The target is an AlpA family transcriptional regulator from Chelatococcus asaccharovorans, possibly a single domain of it: MPRTGLVRLKQILAPTGPLPLSKSTFWAKVKTGEFPQPVRLGGTTAWRAEEIWELINKRNPPTKTKR

The starting design is an 80-residue minibinder: DLLEYYEERADEAETDIYYLMWRIYQLKKSGEASIEFLRNLIQILKTKIQSFARNFPDAPDAARELSRDFDELIREVFFN

Co-folded model of the target and the binder:
């Protein structure tokens, strides 16, 4: 998945992307505000790549801490 | 190829439907939309889900998830 720019849901979710969630689960978390809001670009729904990477890093924090 | 094209079109259609579900939920939560306006949007959404099932018969799992999430949205909009 790109580090910058816009990404589509197919690029975010497994197997193509790094996030092992269903579309239904992903959208449920967008609904609650846990996940970033989409942007709409010419009829295409996308997300800012940086926001998705921040989300992924939060869920999978660096392993060098002992907590 | 035709399978990849079909899958891309189905993915785009499914995403558009979920986007509309998300927008309807936001309108309900904000309190800015009348119940009648929300009912009209729900009818449009229902029609889009029915069209998805008709247009993408080889994606039954997606159609089933859309229908389940549609039913959940109905409960959230009209019973919460």
């Amino acid at each position: 998945m790109p580090r910058t720019g816009l990404v589509r849901l197919k690029q975010i979710l497994a197997p193509t992307g790094p996030l092992p969630l269903s579309k239904s689960t992903f959208w449920a978390k967008v609904k609650t505000g846990e996940f970033p809001q989409p942007v709409r670009l010419g009829g295409t729904t996308a997300w800012r790549a940086e926001e998705i990477w921040e989300l992924i890093n939060k869920r999978n924090p660096p392993t060098k801490t002992k907590r | 190829d035709l399978l990849e094209y079909y899958e891309e079109r189905a993915d785009e259609a499914e995403t558009d439907i979920y986007y509309l579900m998300w927008r309807i939920y936001q309108l309900k939560k904000s309190g800015e939309a009348s119940i009648e306006f929300l009912r009209n949007l729900i009818q449009i959404l229902k029609t889009k889900i029915q069209s998805f099932a008709r247009n993408f018969p080889d994606a039954p799992d997606a159609a089933r998830e859309l229908s389940r999430d549609f039913d959940e949205l109905i409960r959230e909009v009209f019973f919460n």

The site combines a nonpolar patch, formed by target Trp27, Val30 and Pro38, with the positive charges of target Arg8, Lys10, Lys23, Lys31 and Arg40. The binder's first helix covers the patch with Tyr18, Tyr19 and Trp22, and meets most of the charges with Glu8, Asp11, Glu12, Glu14 and Asp16. From its third helix, Asp69 hydrogen bonds to target Ser24 and Glu76 forms a salt bridge with target Lys31.

All structures and binding effects described here are computed predictions, not laboratory measurements. Each variant is built on and compared with the reference, the best design so far. Residues belong to the binder unless marked as the target's.

## Variant 1

For D11E+K29L+E76I, predicted binding to the target is lower. Glu11 keeps the salt bridge to target Lys23 and also rests against target Lys10, while position 29 makes no lasting contact either way. Ile76 cannot pair with target Lys31 as the glutamate does, which is the likeliest cost. The starting design remains the reference.

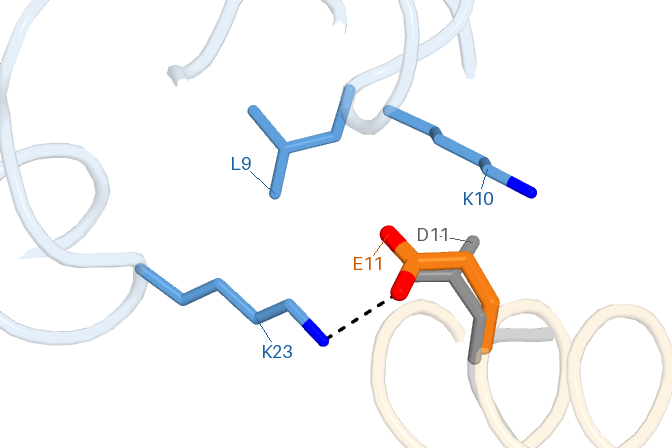
D11E beside target Leu9, Lys10 and Lys23, with the old side chain in gray, the new one in orange and target residues in blue. Here and below, any dashes link polar atoms that lie close in one sampled model; the description keeps to bonds found in a majority of the models.

## Variant 2

Per the model, E8R+Y25L+R68A probably lowers affinity sharply. The binder can no longer be placed reliably, so its new contacts are unknown. In the reference, Glu8 pairs with target Arg8 and Lys10, and an arginine there plausibly turns attraction into repulsion.

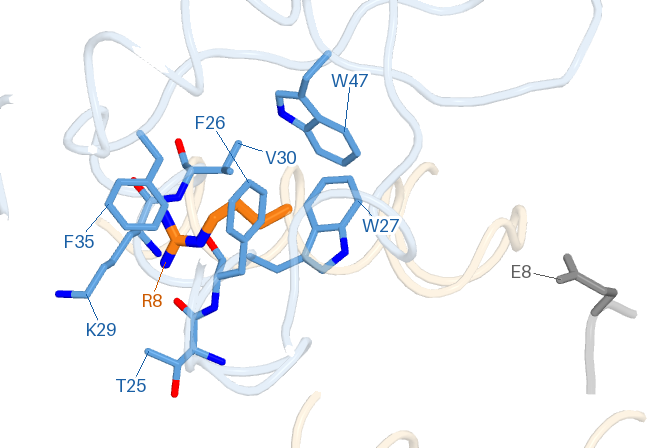
E8R, with the variant laid onto the reference pose, shown with target residues including Phe26, Trp27 and Val30.

## Variant 3

No effect on affinity is expected from L2A+Y25A+D58L. Positions 2 and 58 lie outside the interface, and Ala25 still touches target Lys31, suggesting that the tyrosine ring is dispensable. Glu12 loses its salt bridge to target Arg8 without evident penalty. These mutations are not carried forward.

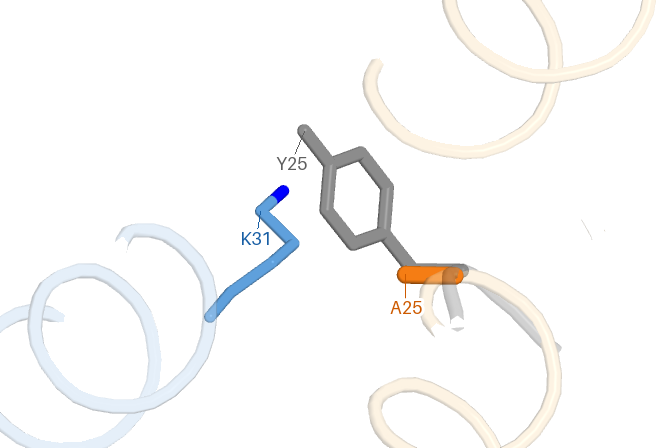
Y25A next to target Lys31.

## Variant 4

For E12G+E14D+E65Q, computed binding is far lower, and no trustworthy complex emerges. Glycine removes the acid facing target Arg8 and may destabilize the first helix, while aspartate shortens the reach of position 14 toward target Lys23. Neither effect can be separated from the change at Glu65, which only grazes target Ser24 in the reference.

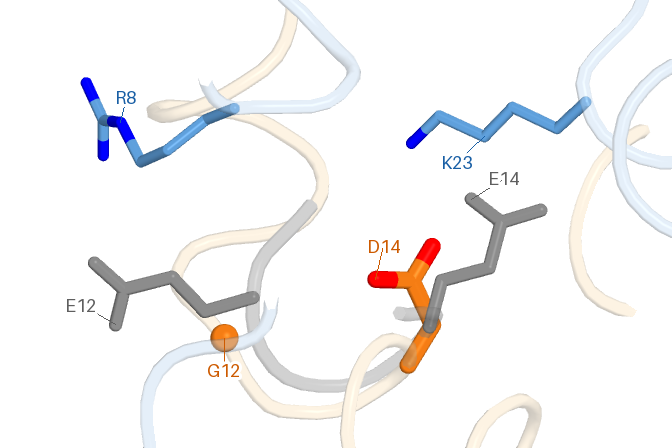
E14D and E12G, superimposed on the reference pose, with target Arg8 and Lys23.

## Variant 5

Per the model, T15D+I44K+A59K probably boosts affinity for the target. Where Thr15 rests on target Thr45, Asp15 forms salt bridges with target Arg8 and Lys23. One helical turn away, Asp11 gains a bridge to target Arg8 and packing against target Lys10.

Neither new lysine contacts the target steadily, so the richer charge network is the most plausible explanation, although T15D is not tested alone. This variant becomes the reference, with all three mutations.

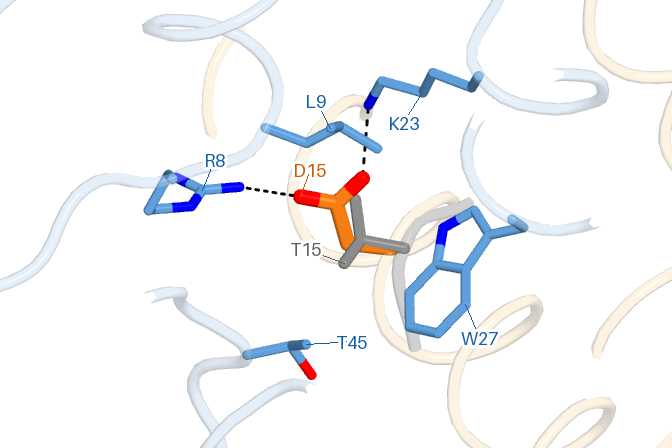
T15D among target Arg8, Leu9, Lys23, Trp27 and Thr45.

## Variant 6

The predicted effect of E14I+D15H+W22F on affinity is strongly detrimental. Ile14 and His15 give up their salt bridges to target Lys23, and positions 8, 11 and 15 all disengage from their charge pairing with target Arg8. Phe22 covers the same target residues as the tryptophan, so the contacts point more toward the lost acids than the smaller ring.

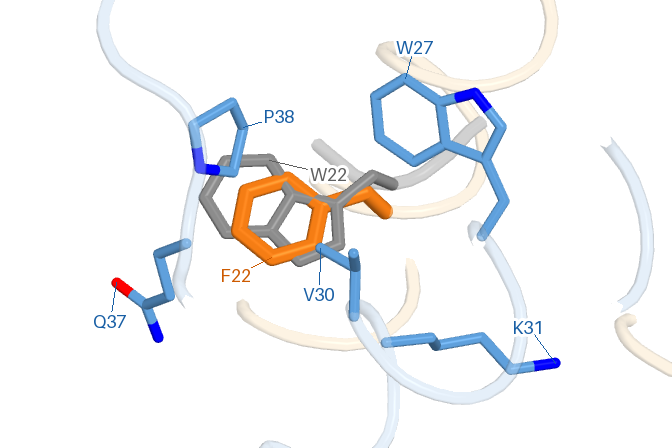
W22F against target Trp27, Val30, Gln37 and Pro38.

## Variant 7

For D11I+E12D+E65R, modelled binding is much lower. Ile11 still leans on target Lys10 but cannot bridge target Arg8 and Lys23, a likely source of the drop. Asp12 retains its pairing with target Arg8. Arg65 settles against target Ser24, while Tyr18 loses contact with that serine.

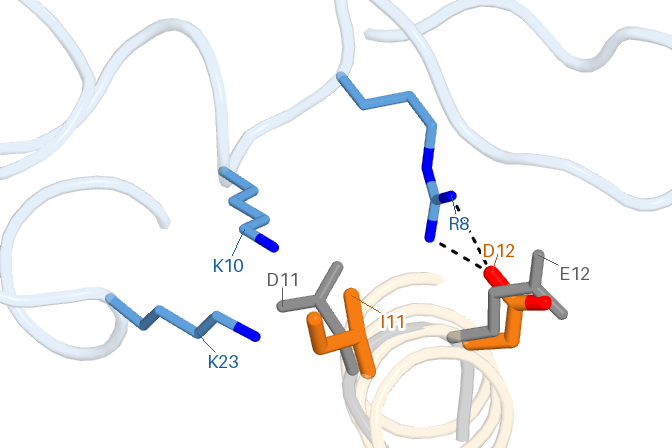
D11I and E12D near target Arg8, Lys10 and Lys23.

## Variant 8

The model suggests that D16N+Y19I+E76D lowers affinity. Asp76 preserves the bridge to target Lys31, but Asn16 loses the one to target Arg40. Ile19 reaches target Trp27 and Thr45 without spanning to target Pro38 and Arg40 as tyrosine does. That target arginine thus loses both partners and lies near the binder's Arg23, probably an unfavorable meeting of like charges.

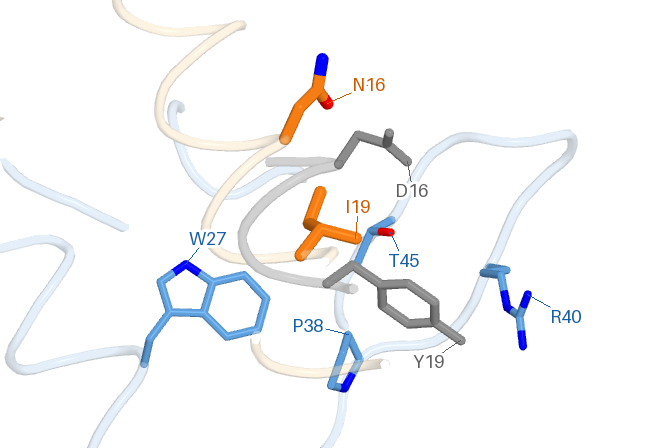
Y19I and D16N with target Trp27, Pro38, Arg40 and Thr45.

## Variant 9

E8F+E14M+D15E is expected to be very detrimental to affinity. Phe8 abandons target Arg8 and Lys10, and Met14 touches target Lys23 without a charge to pair with it. Glu15 bridges target Arg8 but no longer target Lys23, hinting that side-chain length matters here as well as charge.

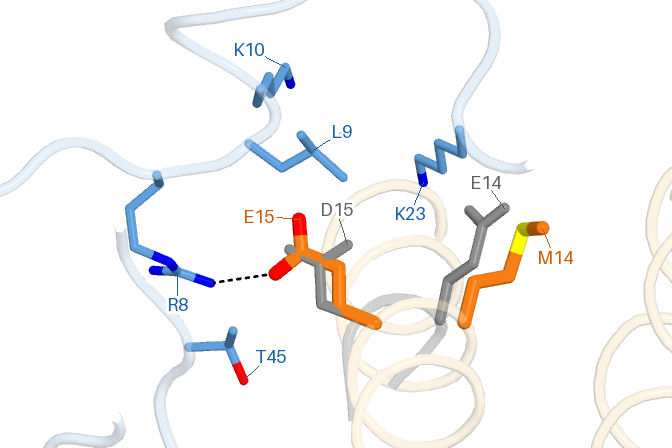
D15E and E14M near target Arg8, Leu9 and Lys23.

## Variant 10

For E8F+Y18T+Y25L, predicted binding falls steeply. Phe8 lies against target Arg8, but the salt bridges to that arginine from positions 8, 11 and 12 disappear. Thr18 keeps target Trp27 and loses target Ser24, while Leu25 still meets target Lys31. Weaker charge pairing and a smaller side chain at 18 may both contribute.

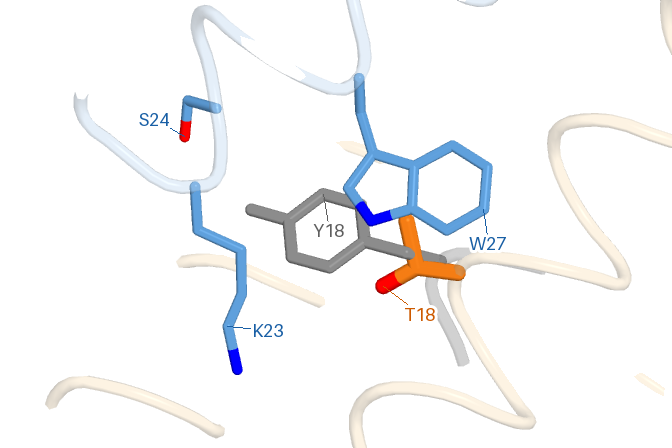
Y18T facing target Lys23, Ser24 and Trp27.

## Variant 11

Per the model, D15S+Y25E+R68Y probably lowers affinity greatly. Ser15 forms neither of the aspartate's salt bridges, and Asp11 lets go of target Arg8 and Lys10. This reverses the contact gains of variant 5 and may explain much of the loss. Glu25 merely brushes target Lys31 despite its opposite charge, and Tyr68 finds no stable partner.

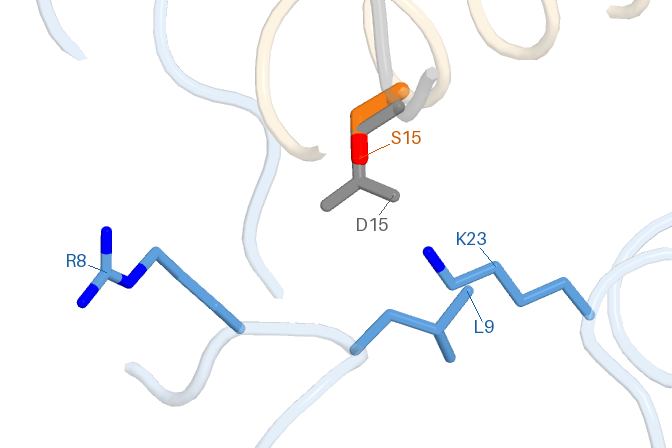
D15S beside target Arg8, Leu9 and Lys23.

## Variant 12

The computed effect of E8Q+Y19Q+E65H on affinity is detrimental. Gln8 is similar to glutamate in size but uncharged, and loses target Arg8 and Lys10. Of the tyrosine's broad footprint, Gln19 retains only target Thr45. Closer contacts from His65 and Arg68 to target Ser24 apparently do not compensate.

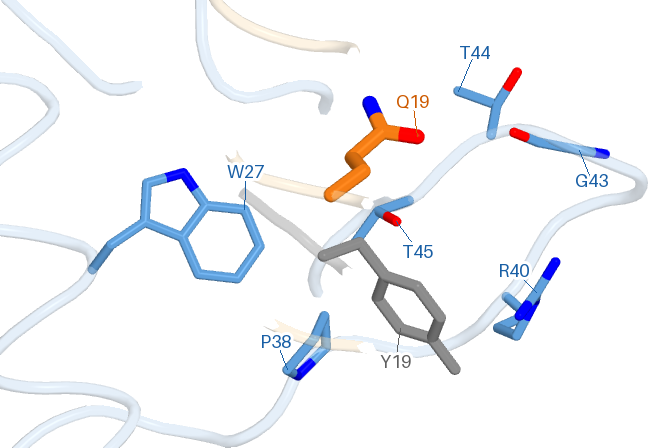
Y19Q with target Trp27, Pro38, Arg40 and Thr45.

## Variant 13

For D11F+E14Q+Y19D, expected binding is far lower. The binder's placement is too uncertain to read contacts from. The mutations remove two acids that pair with target Lys23 and put a charge where Tyr19 covers target Trp27 and Pro38, so both kinds of interaction probably suffer.

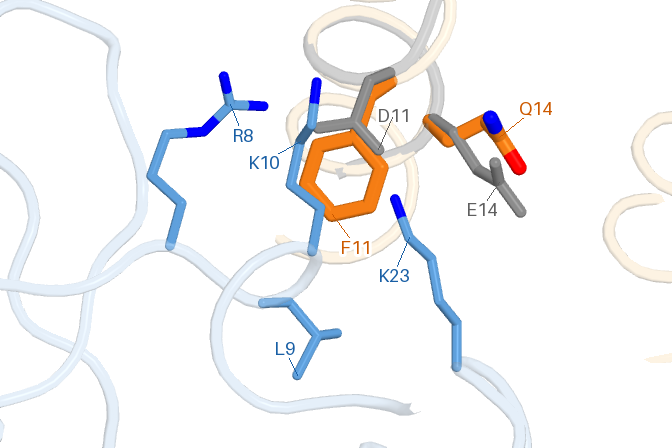
D11F and E14Q, overlaid on the reference pose, with target Arg8, Lys10 and Lys23.

## Variant 14

According to the model, E12Q+Y18L+E76D probably cuts affinity severely. Gln12 trades the salt bridge with target Arg8 for a hydrogen bond to the backbone of target Gly43. Leu18 stays on target Trp27 but shifts from target Ser24 to Lys23. Asp76 fails to hold target Lys31 this time, so several losses may be adding up.

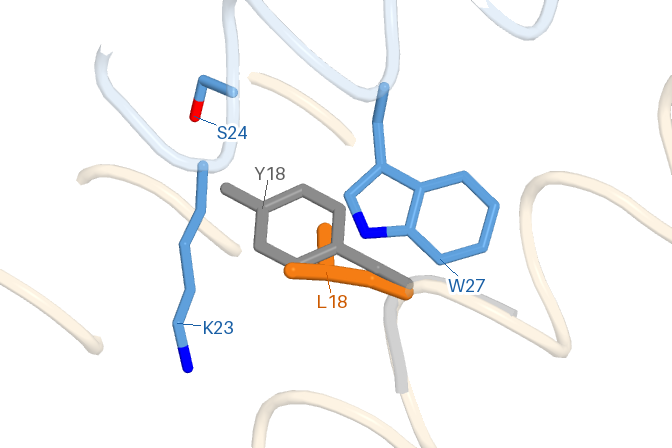
Y18L beside target Lys23, Ser24 and Trp27.

## Variant 15

D16N+Y18L+Y25R has a detrimental effect on predicted affinity. Asn16 replaces its salt bridge with hydrogen bonds to target Arg40, Gly43 and Thr45, and Leu18 again leaves target Ser24. Arg25 brings a positive charge against target Lys31, while Asp11 loses its salt bridges. Poorer charge matching seems to outweigh the added hydrogen bonds.

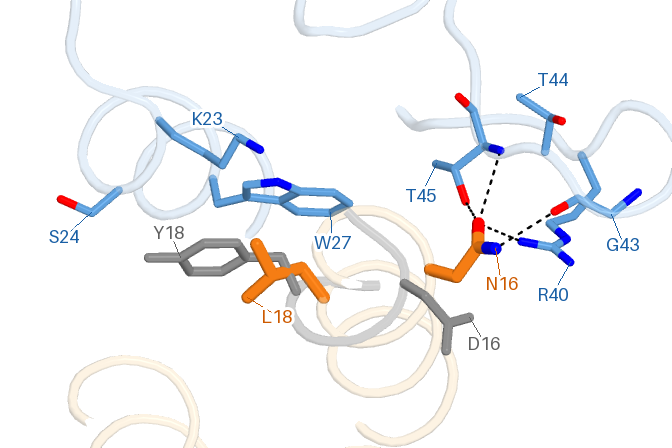
D16N and Y18L with target Lys23, Trp27, Arg40, Gly43 and Thr45.

## Variant 16

For Y18F+E65T+E76I, modelled binding is lower. Phe18 keeps target Ser24 and Trp27 and adds target Lys23, while Thr65 remains marginal. As in variant 1, Ile76 drops the salt bridge to target Lys31. The repetition suggests that an acid is useful there, though the missing hydroxyl at 18 could also matter.

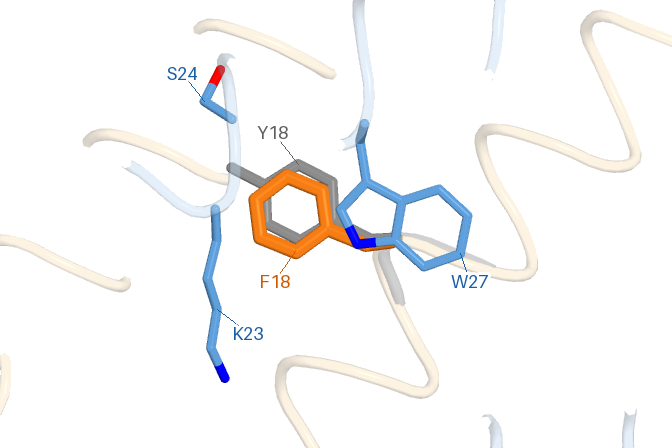
Y18F against target Lys23, Ser24 and Trp27.

## Variant 17

Per the model, Y25A+S51A+D58L probably does not alter affinity. Positions 51 and 58 make no regular target contact. Ala25 still meets target Lys31, now joined by Trp22, which again suggests that position 25 needs no large ring. Variant 5 remains the reference.

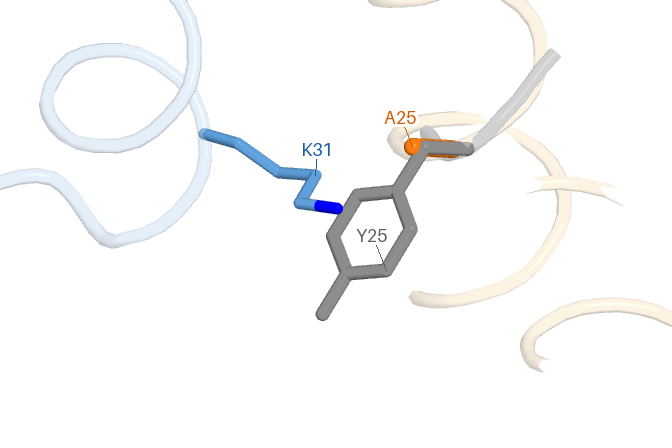
Y25A alongside target Lys31.

## Variant 18

The expected effect of D15S+D16N+Q26F on affinity is highly detrimental. Neutralizing the adjacent acids removes their salt bridges to target Arg8, Lys23 and Arg40, and Glu8 and Asp11 lose contacts too. Hydrogen bonds from Asn16 appear to be an inadequate substitute, and Phe26 finds nothing on the target to rest on.

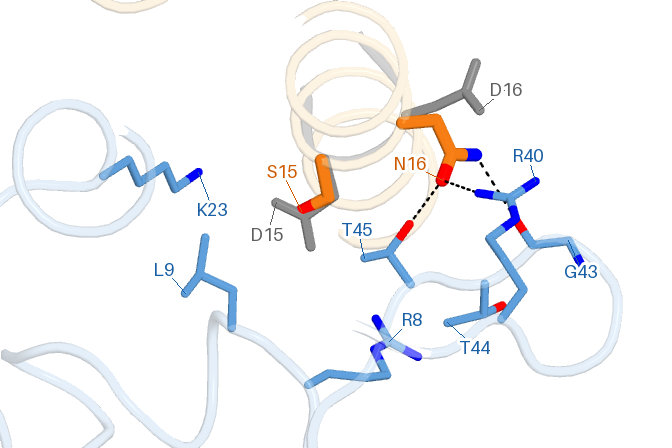
D15S and D16N near target Arg8, Lys23, Arg40 and Thr45.

## Variant 19

For E12R+E65Q+E76D, predicted binding to the target is higher. Gln65 sits against target Ser24 and hydrogen bonds to it, where the glutamate only skims it. Asp76 keeps the bridge to target Lys31, and Glu72 adds another.

Arg12 gives up a salt bridge and places a like charge near target Arg8, yet packs against it and hydrogen bonds to target Thr44. These contacts and a better engaged third helix may outweigh the repulsion. No single mutation can be credited, and E65Q and E76D both occur in poorer variants too. All three are carried forward.

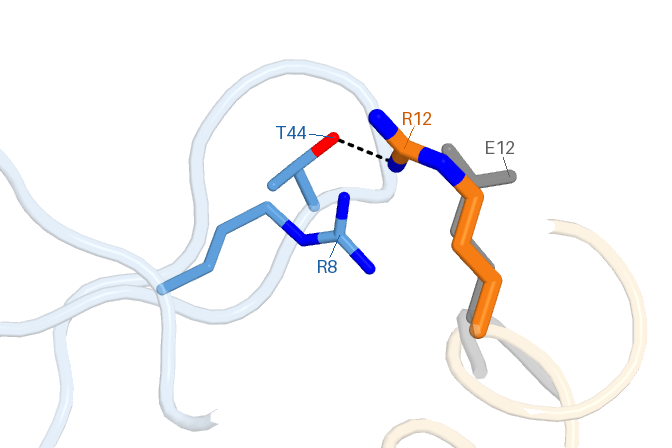
E12R with target Arg8 and Thr44.

## The resulting design

Variant 19 is the best design overall: DLLEYYEERADRAEDDIYYLMWRIYQLKKSGEASIEFLRNLIQKLKTKIQSFARNFPDKPDAARQLSRDFDELIRDVFFN

It carries E12R+T15D+I44K+A59K+E65Q+E76D, has a confidently modelled interface, and is predicted to bind far better than the start.

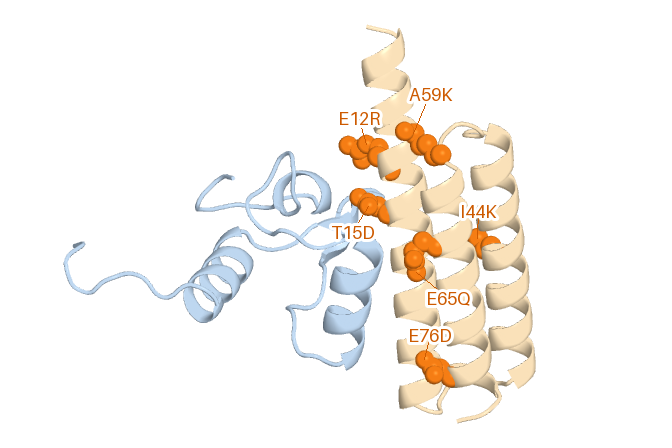
The final complex, with the target in pale blue, the binder in pale orange and side chains that differ from the start as orange spheres.

## What this target wants

Because mutations come in groups, preferences at single positions are inferred. The predictions favor an acidic first helix, with Glu8, Asp11, Glu14 and Asp15 around target Arg8, Lys10 and Lys23, and Asp16 at target Arg40. Every variant replacing Glu14 or Asp15 fares far worse, even when the substitute is the other acid. Position 12 is an exception to the need for acids and can hold arginine.

They also favor large aromatics at 18, 19 and 22 over target Trp27 and its neighbors. On the third helix, they favor Gln65 and Asp69 as hydrogen-bond partners for target Ser24, and acids at 72 and 76 for target Lys31. Position 25 tolerates alanine.

The changes to avoid, by these predictions, are neutralizing or reversing the key acids, shrinking the three central aromatics, and putting a hydrophobic residue such as isoleucine at 76.